Engineer: The target is a PadR family transcriptional regulator from Actinomycetes: MEPLGRIGGATVDVLEVLLGSDQPRWGLEIIKLTGRPSGSVYPLLDRLERAGWVTSSWDDDSERRGPRRRMYVLTPDGAREAVKVCAKAAGRAGRRTRSTPATRPEVAR

The starting binder is a nanobody: QLQLVESGGGLVQAGGSMRLSCAASRNVEYYVVGWHRQAPGKQRELVAKILLYFPFYADSVKGRFTISRDNTKNTVYLQMNSLKVEDTAVYYCAAGLTTVRWDYWGQGTQVTVSS

Structure prediction before any mutation:
């Protein structure tokens, strides 16, 4: 998984939506939930996918008519990195400590 | 196989507090761990989840419930304050590697809030 370089507000907003979701999200849902323009969100999703932060699949139900839906989900590594990005952004916006401080963790294998 | 065991449920008066525990059979540091609940006749719903140190809450419990973890004990907690009758449900601990897929589930613990 590659780092993203610059992290703008739109990136934080998209990552927060995906972190808080309990289901894969259609790109139009992400646009609606973030309130960001499609011209910002779709290139962001493409960059996230190329960097290995998200994966996508087509919701290609043969009985459904209309446009196919491209559904996005954070990869396991992407979710963990997204937490770091979003926590850093929350620290800049305010001094809330809603998360439990990290305990010295056991090594995961 | 990851095994999850909930404890701490029971009967509590409205306005009261209760803490649930979810003990994991191995290290869950890199799992998303979440608490779900199911009231009679309703669909199971996510209440809170935690990934690393970052919690997420359903709107219905924000400000009243706190999820936390102690990785040295492989345990995740749900502190429930200001309990309401509508919080009555079976509470399940679950874990997965993504934020959208729950691969391991506990057996559940009953929480009953009486008015």
């Amino acid at each position: 998984m590659e780092p993203l370089g610059r992290i703008g507000g739109a990136t934080v907003d998209v990552l927060e939506v995906l972190l808080g979701s309990d289901q894969p999200r259609w790109g139009l849902e992400i646009i609606k939930l973030t309130g960001r323009p499609s011209g910002s969100v779709y290139p962001l999703l493409d960059r996230l996918e190329r960097a290995g932060w998200v994966t996508s699949s087509w919701d290609d139900d043969s009985e459904r008519r209309g446009p196919r839906r491209r559904m996005y989900v954070l990869t396991p590594d992407g979710a963990r990195e997204a937490v770091k990005v979003c926590a850093k952004a929350a620290g800049r916006a305010g001094r809330r400590t809603r998360s439990t401080p990290a305990t010295r963790p056991e090594v995961a294998r | 196989q990851l095994q999850l065991v909930e404890s701490g449920g029971g009967l509590v008066q409205a306005g009261g507090s209760m803490r649930l525990s979810c003990a994991a059979s191995r290290n869950v540091e890199y799992y998303v761990v979440g608490w779900h609940r199911q009231a009679p006749g309703k669909q199971r719903e996510l209440v809170a989840k935690i990934l690393l140190y970052f919690p997420f809450y359903a709107d219905s419990v924000k400000g009243r419930f706190t999820i936390s973890r102690d990785n040295t004990k492989n345990t995740v907690y749900l502190q429930m304050n200001s309990l309401k009758v509508e919080d009555t449900a079976v509470y399940y601990c679950a874990a997965g590697l993504t934020t959208v897929r729950w691969d391991y589930w506990g057996q559940g613990t009953q929480v009953t809030v009486s008015s």

How does it sit?

Analyst: The structures and binding effects here are all computed, not measured. Numbering runs sequentially along each chain.

In the binder's CDR2, Lys49 hydrogen-bonds to the backbone of target Leu19 and Ser21, and Phe56 rests on target Leu19 and Gly20. Binder Leu51, Leu52, Tyr53 and Phe54 gather around Val83 on a target helix, whose Arg80 meets CDR1's Tyr30. In CDR3, Thr98 touches target Pro76, and Val100 lies against a target loop and strand.

Engineer: Does the binder substitution p.Thr99Met enhance binding?

Analyst: No, it reduces predicted binding. Threonine only grazes the target around Leu18, Leu19 and Ala79, and with methionine the binder has no reliable placement. The longer side chain may not fit.

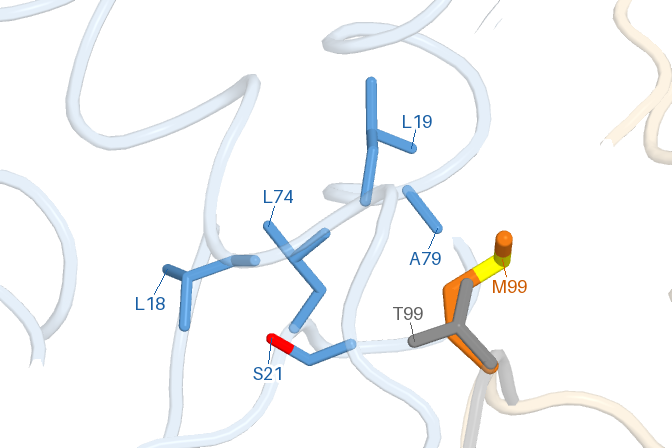
Binder p.Thr99Met, with the old side chain gray, the new one orange, and target residues including Leu18, Leu19 and Ala79 blue. These views use one predicted model apiece and draw its polar contacts as dashes; the text goes by what most predictions agree on, which may be fewer bonds.

Engineer: What consequence does p.Phe54Arg have?

Analyst: Modelled binding becomes weaker. Phenylalanine lies against target Val83, while the arginine candidate's pose is uncertain. A charge probably suits that nonpolar surface poorly.

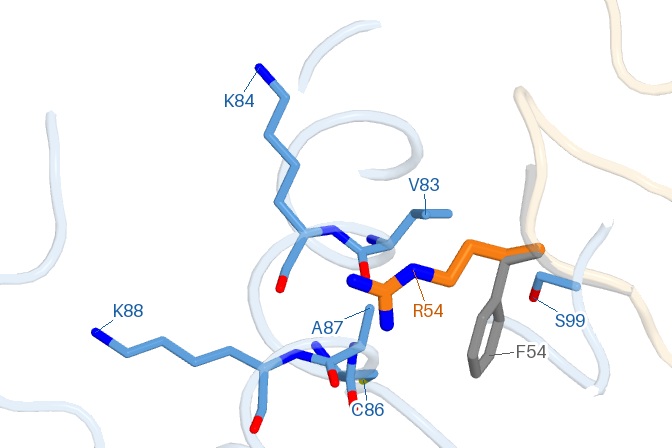
Binder p.Phe54Arg, laid onto the earlier pose, near target Val83, Cys86 and Ala87.

Engineer: Does p.Phe56Leu strengthen binding?

Analyst: No, binding is predicted to weaken. The ring covers target Leu19 and Gly20, and leucine yields no dependable pose. Although hydrophobic, it may lack the flat face needed to lie over glycine.

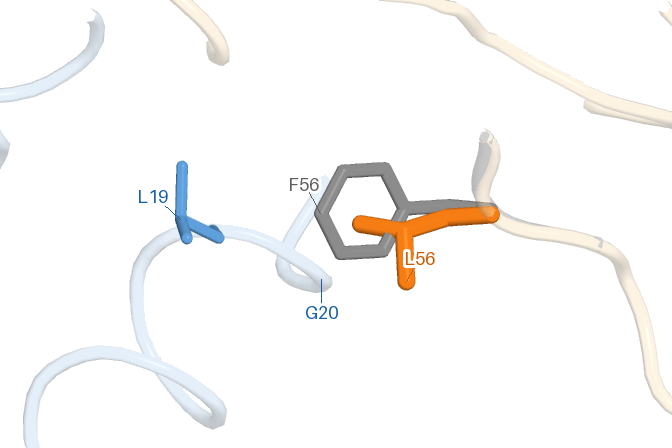
Binder p.Phe56Leu, laid onto the earlier pose, near target Leu19 and Gly20.

Engineer: Does p.Asn27Met enhance binding?

Analyst: No, computed binding is about the same. Neither residue at this CDR1 position steadily touches the target. The pose shifts, and binder Leu51 and Phe56 lose target Arg80 and Leu19 respectively, at no evident cost.

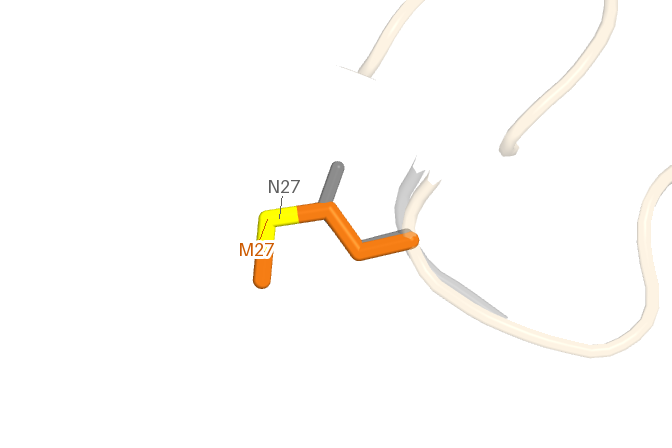
Binder p.Asn27Met, with the old binder laid onto the new pose and no target residue close enough to draw.

Engineer: What does p.Leu52Glu do to binding?

Analyst: Little, according to the prediction. Leucine leans on target Arg80 and Val83, whereas glutamate merely brushes them, and the binder moves, separating its Leu51 from target Arg80. Close packing at position 52 seems dispensable.

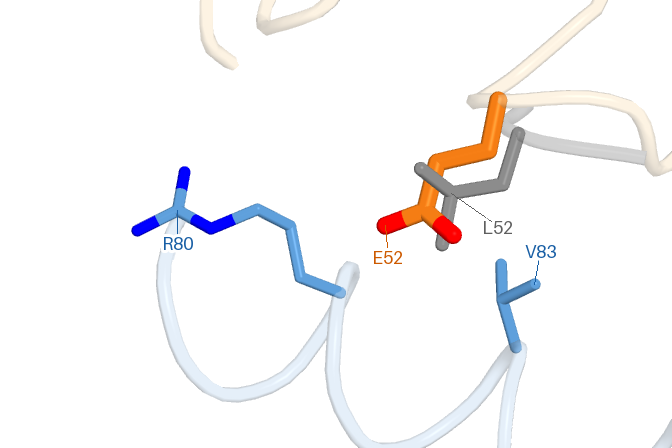
Binder p.Leu52Glu beside target Arg80 and Val83.

Engineer: Does p.Val100Gly strengthen binding?

Analyst: No, expected binding gets weaker. Valine nestles against target Asp22, Gln23, Pro24 and Val73; the glycine candidate cannot be placed confidently. Removing the side chain probably empties that site and loosens CDR3.

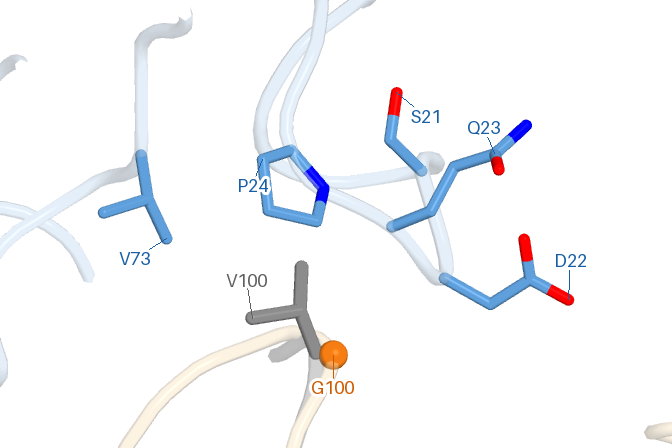
Binder p.Val100Gly, laid onto the earlier pose, near target Asp22, Gln23, Pro24 and Val73.

Engineer: Does p.Lys49Ser enhance binding?

Analyst: No, it reduces modelled binding. Lysine donates hydrogen bonds to the backbone of target Leu19 and Ser21. Serine leaves the pose unresolved and is probably too short to reach them.

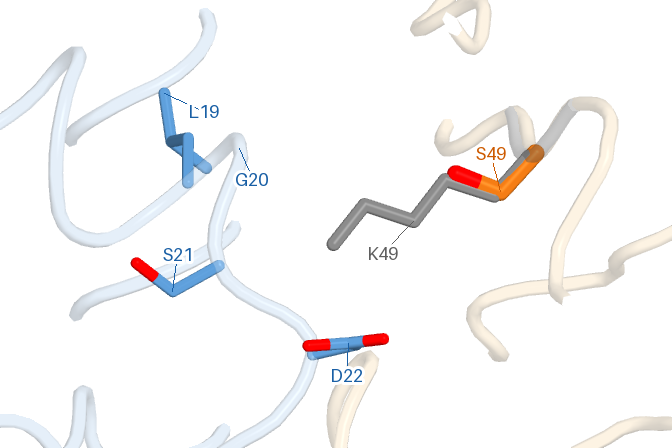
Binder p.Lys49Ser, laid onto the earlier pose, near target Leu19 and Ser21.

Engineer: What follows from p.Leu51Phe?

Analyst: Predicted binding becomes weaker, so the start remains the working design. Leucine fits against target Ala79, Arg80 and Val83. Phenylalanine gives no trustworthy pose, perhaps because its ring crowds the helix.

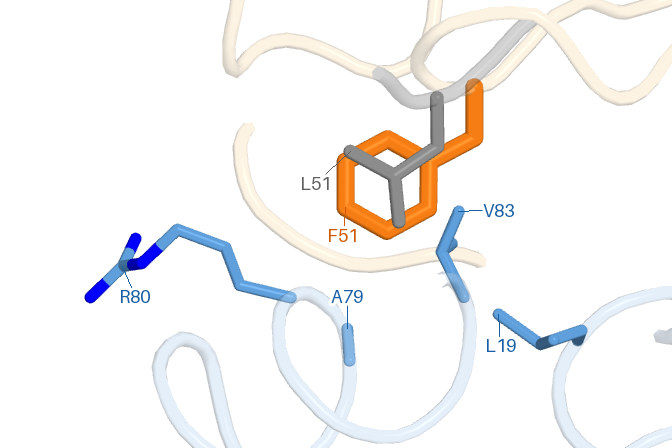
Binder p.Leu51Phe beside target Ala79, Arg80 and Val83.

Engineer: Does p.Tyr30Asp strengthen binding?

Analyst: Yes, it strengthens predicted binding and enters the working design. The pose shifts, keeping the backbone hydrogen bond to target Arg80 but losing tyrosine's packing there. Attraction between aspartate and arginine may help, though no salt bridge appears.

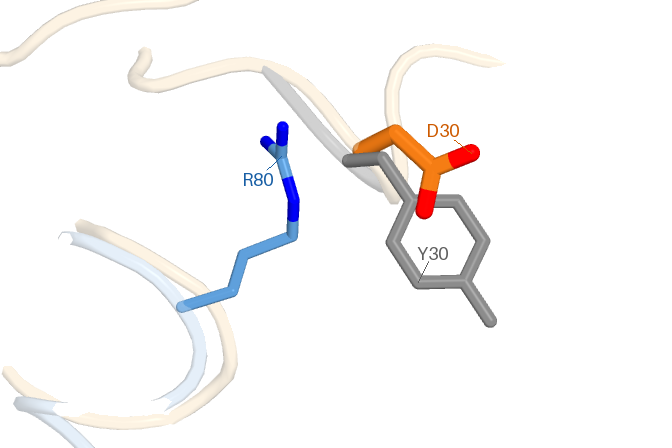
Binder p.Tyr30Asp near target Arg80, with the old binder laid onto the new pose.

Engineer: Does adding p.Leu52Phe enhance binding?

Analyst: No, it greatly reduces computed binding. Leucine's contacts with target Arg80 and Val83 give way to an uncertain pose. Since glutamate is tolerated in the starting design, the ring's bulk is the likely problem.

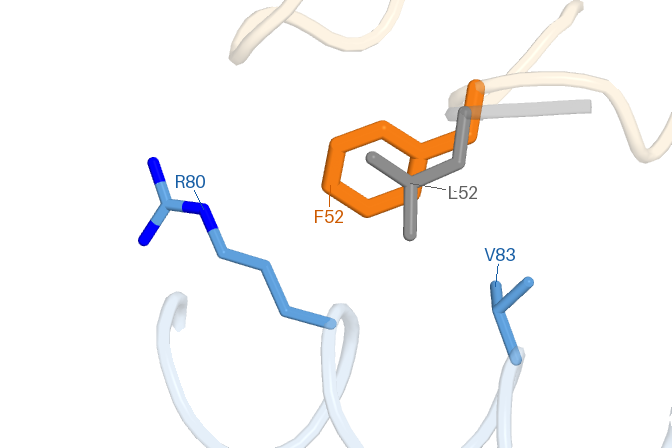
Binder p.Leu52Phe beside target Arg80 and Val83.

Engineer: What consequence does p.Ala58Leu have?

Analyst: Essentially none for predicted binding, so alanine stays. The binder shifts, but neither residue at this CDR2 position holds a lasting contact with the target.

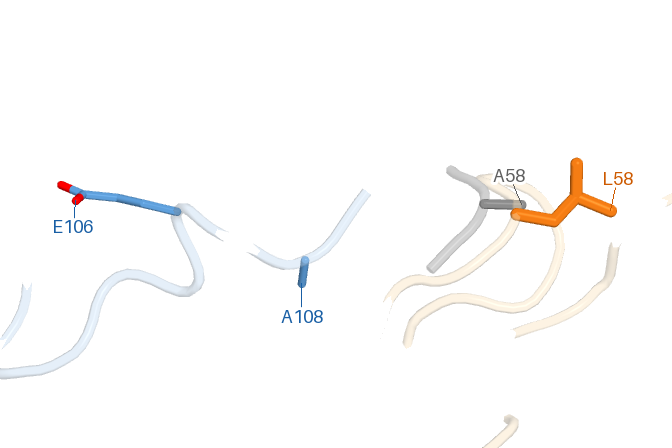
Binder p.Ala58Leu with target Glu106 and Ala108.

Engineer: Does p.Thr99Asn strengthen binding?

Analyst: No, modelled binding gets weaker. In the working design, threonine rests against target Leu19. Asparagine produces no reliable pose, and its more polar amide may suit that neighbor poorly.

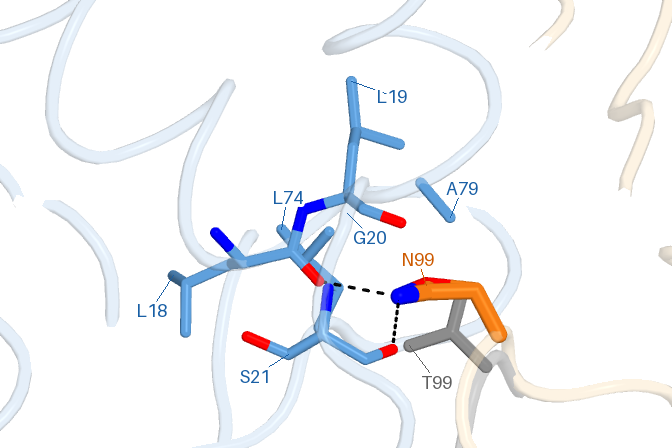
Binder p.Thr99Asn near target Leu18, Leu19 and Ala79.

Engineer: Does p.Lys49Asn enhance binding?

Analyst: No, expected binding falls sharply. Lysine bonds to the backbone of target Leu19 and Ser21 and now also touches Gly20 between them. With asparagine, placement is doubtful. As with serine, polarity without reach seems insufficient.

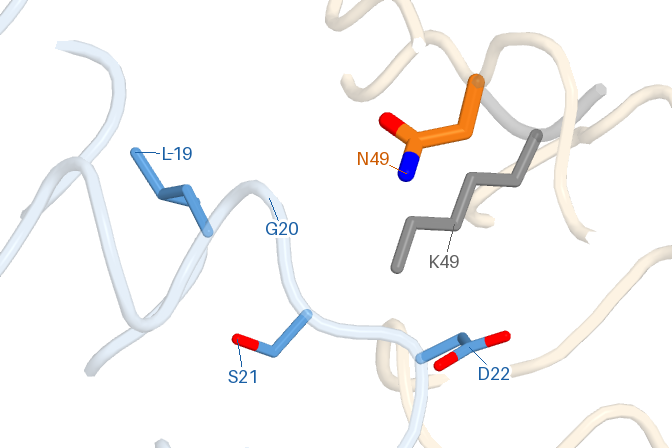
Binder p.Lys49Asn near target Leu19, Gly20 and Ser21.

Engineer: How does p.Phe54Met affect binding?

Analyst: Predicted binding becomes stronger, and the substitution joins p.Tyr30Asp in the working design. Methionine keeps the contact with target Val83 and adds target Cys86 and Ala87. A flexible, uncharged chain apparently follows this helix better than a ring or arginine.

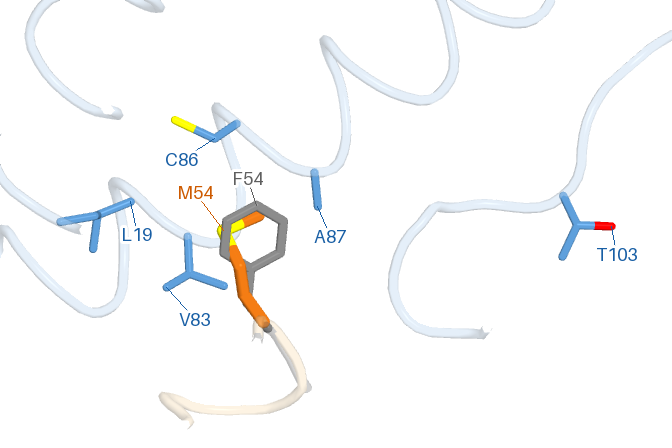
Binder p.Phe54Met beside target Val83, Cys86 and Ala87.

Engineer: Does p.Thr99Asp strengthen binding?

Analyst: No, computed binding gets much weaker. Threonine touches target Leu19, while aspartate leaves no convincing pose. Together with methionine and asparagine, this suggests a tight site that disfavors extra length, polarity or charge.

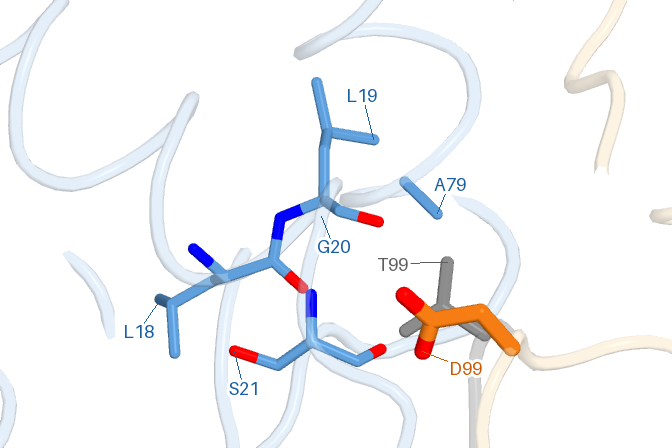
Binder p.Thr99Asp, laid onto the earlier pose, near target Leu18, Leu19 and Ala79.

Engineer: Does p.Arg101Phe enhance binding?

Analyst: Yes, it enhances predicted binding and is carried forward. Arginine has no stable target contact, whereas phenylalanine in this CDR3 position settles against target Pro24 and Val73. That hydrophobic packing seems to outweigh the packing lost by binder Lys49 and Thr99, against target Gly20 and Leu19 respectively.

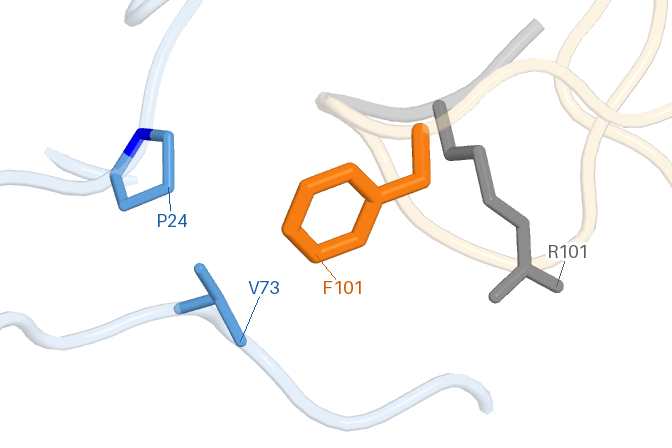
Binder p.Arg101Phe beside target Pro24 and Val73.

Engineer: What consequence does p.Val100Asn have?

Analyst: Modelled binding becomes far weaker. Asparagine retains target Asp22, Gln23 and Val73 and gains a hydrogen bond to the backbone of target Ser21, but loses target Pro24. The pose changes, pulling binder Leu51 off target Arg80 and binder Leu97 off target Pro76. The new bond apparently cannot replace valine's nonpolar fit.

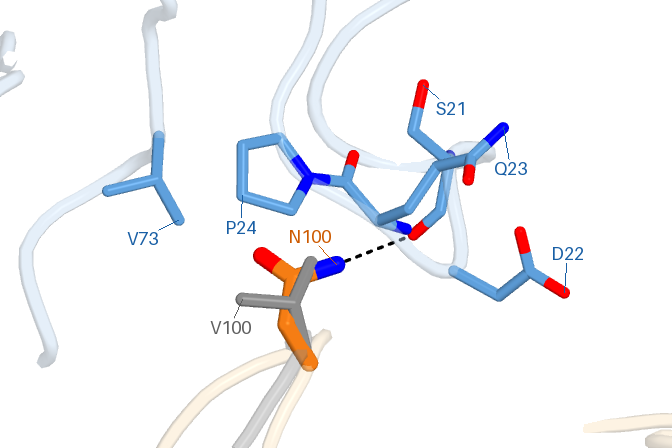
Binder p.Val100Asn near target Ser21, Pro24 and Val73.

Engineer: Does p.Phe56Pro strengthen binding?

Analyst: No, predicted binding gets much weaker. The ring's contacts with target Leu19 and Gly20 vanish, and proline makes no steady replacement. The binder shifts, and its Met54 loses target Ala87. As with leucine, the aromatic face seems to be missed, and proline may also distort the backbone.

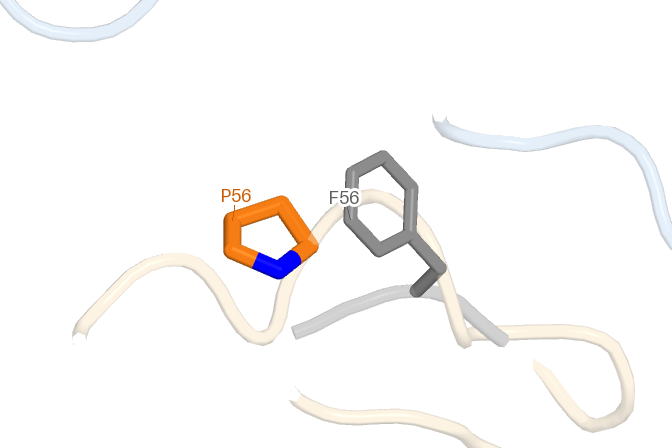
Binder p.Phe56Pro, with the old binder laid onto the new pose and no target residue close enough to draw.

Engineer: Which candidate ranks best overall?

Analyst: The one carrying p.Tyr30Asp + p.Phe54Met + p.Arg101Phe, which has a confidently modelled interface and is predicted to bind far better than the start: QLQLVESGGGLVQAGGSMRLSCAASRNVEDYVVGWHRQAPGKQRELVAKILLYMPFYADSVKGRFTISRDNTKNTVYLQMNSLKVEDTAVYYCAAGLTTVFWDYWGQGTQVTVSS

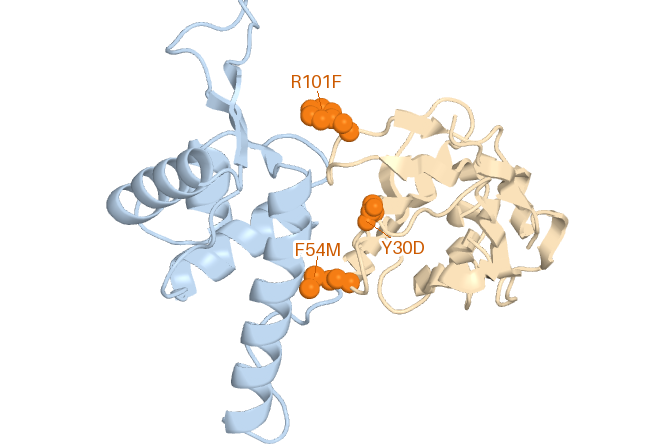
The whole final complex, with the target pale blue, the binder pale orange and the side chains that differ from the start as orange spheres.

Engineer: What does this target want from a binder?

Analyst: The predictions favor well-fitted nonpolar packing around a few hydrogen bonds. Against the target helix bearing Val83, they favor binder Leu51 and a flexible Met54, with Asp30 near target Arg80. Around target Leu19 to Ser21, they favor the long donor of binder Lys49, the aromatic face of Phe56 and a compact Thr99. Against target Pro24 and Val73, they favor hydrophobic binder Val100 and Phe101.

On the binder, they disfavor phenylalanine at 51 or 52, arginine at 54, shorter polar residues at 49, and losing the ring at 56. They also argue against longer or more polar residues at 99, and against glycine or asparagine at 100, even when asparagine adds a hydrogen bond.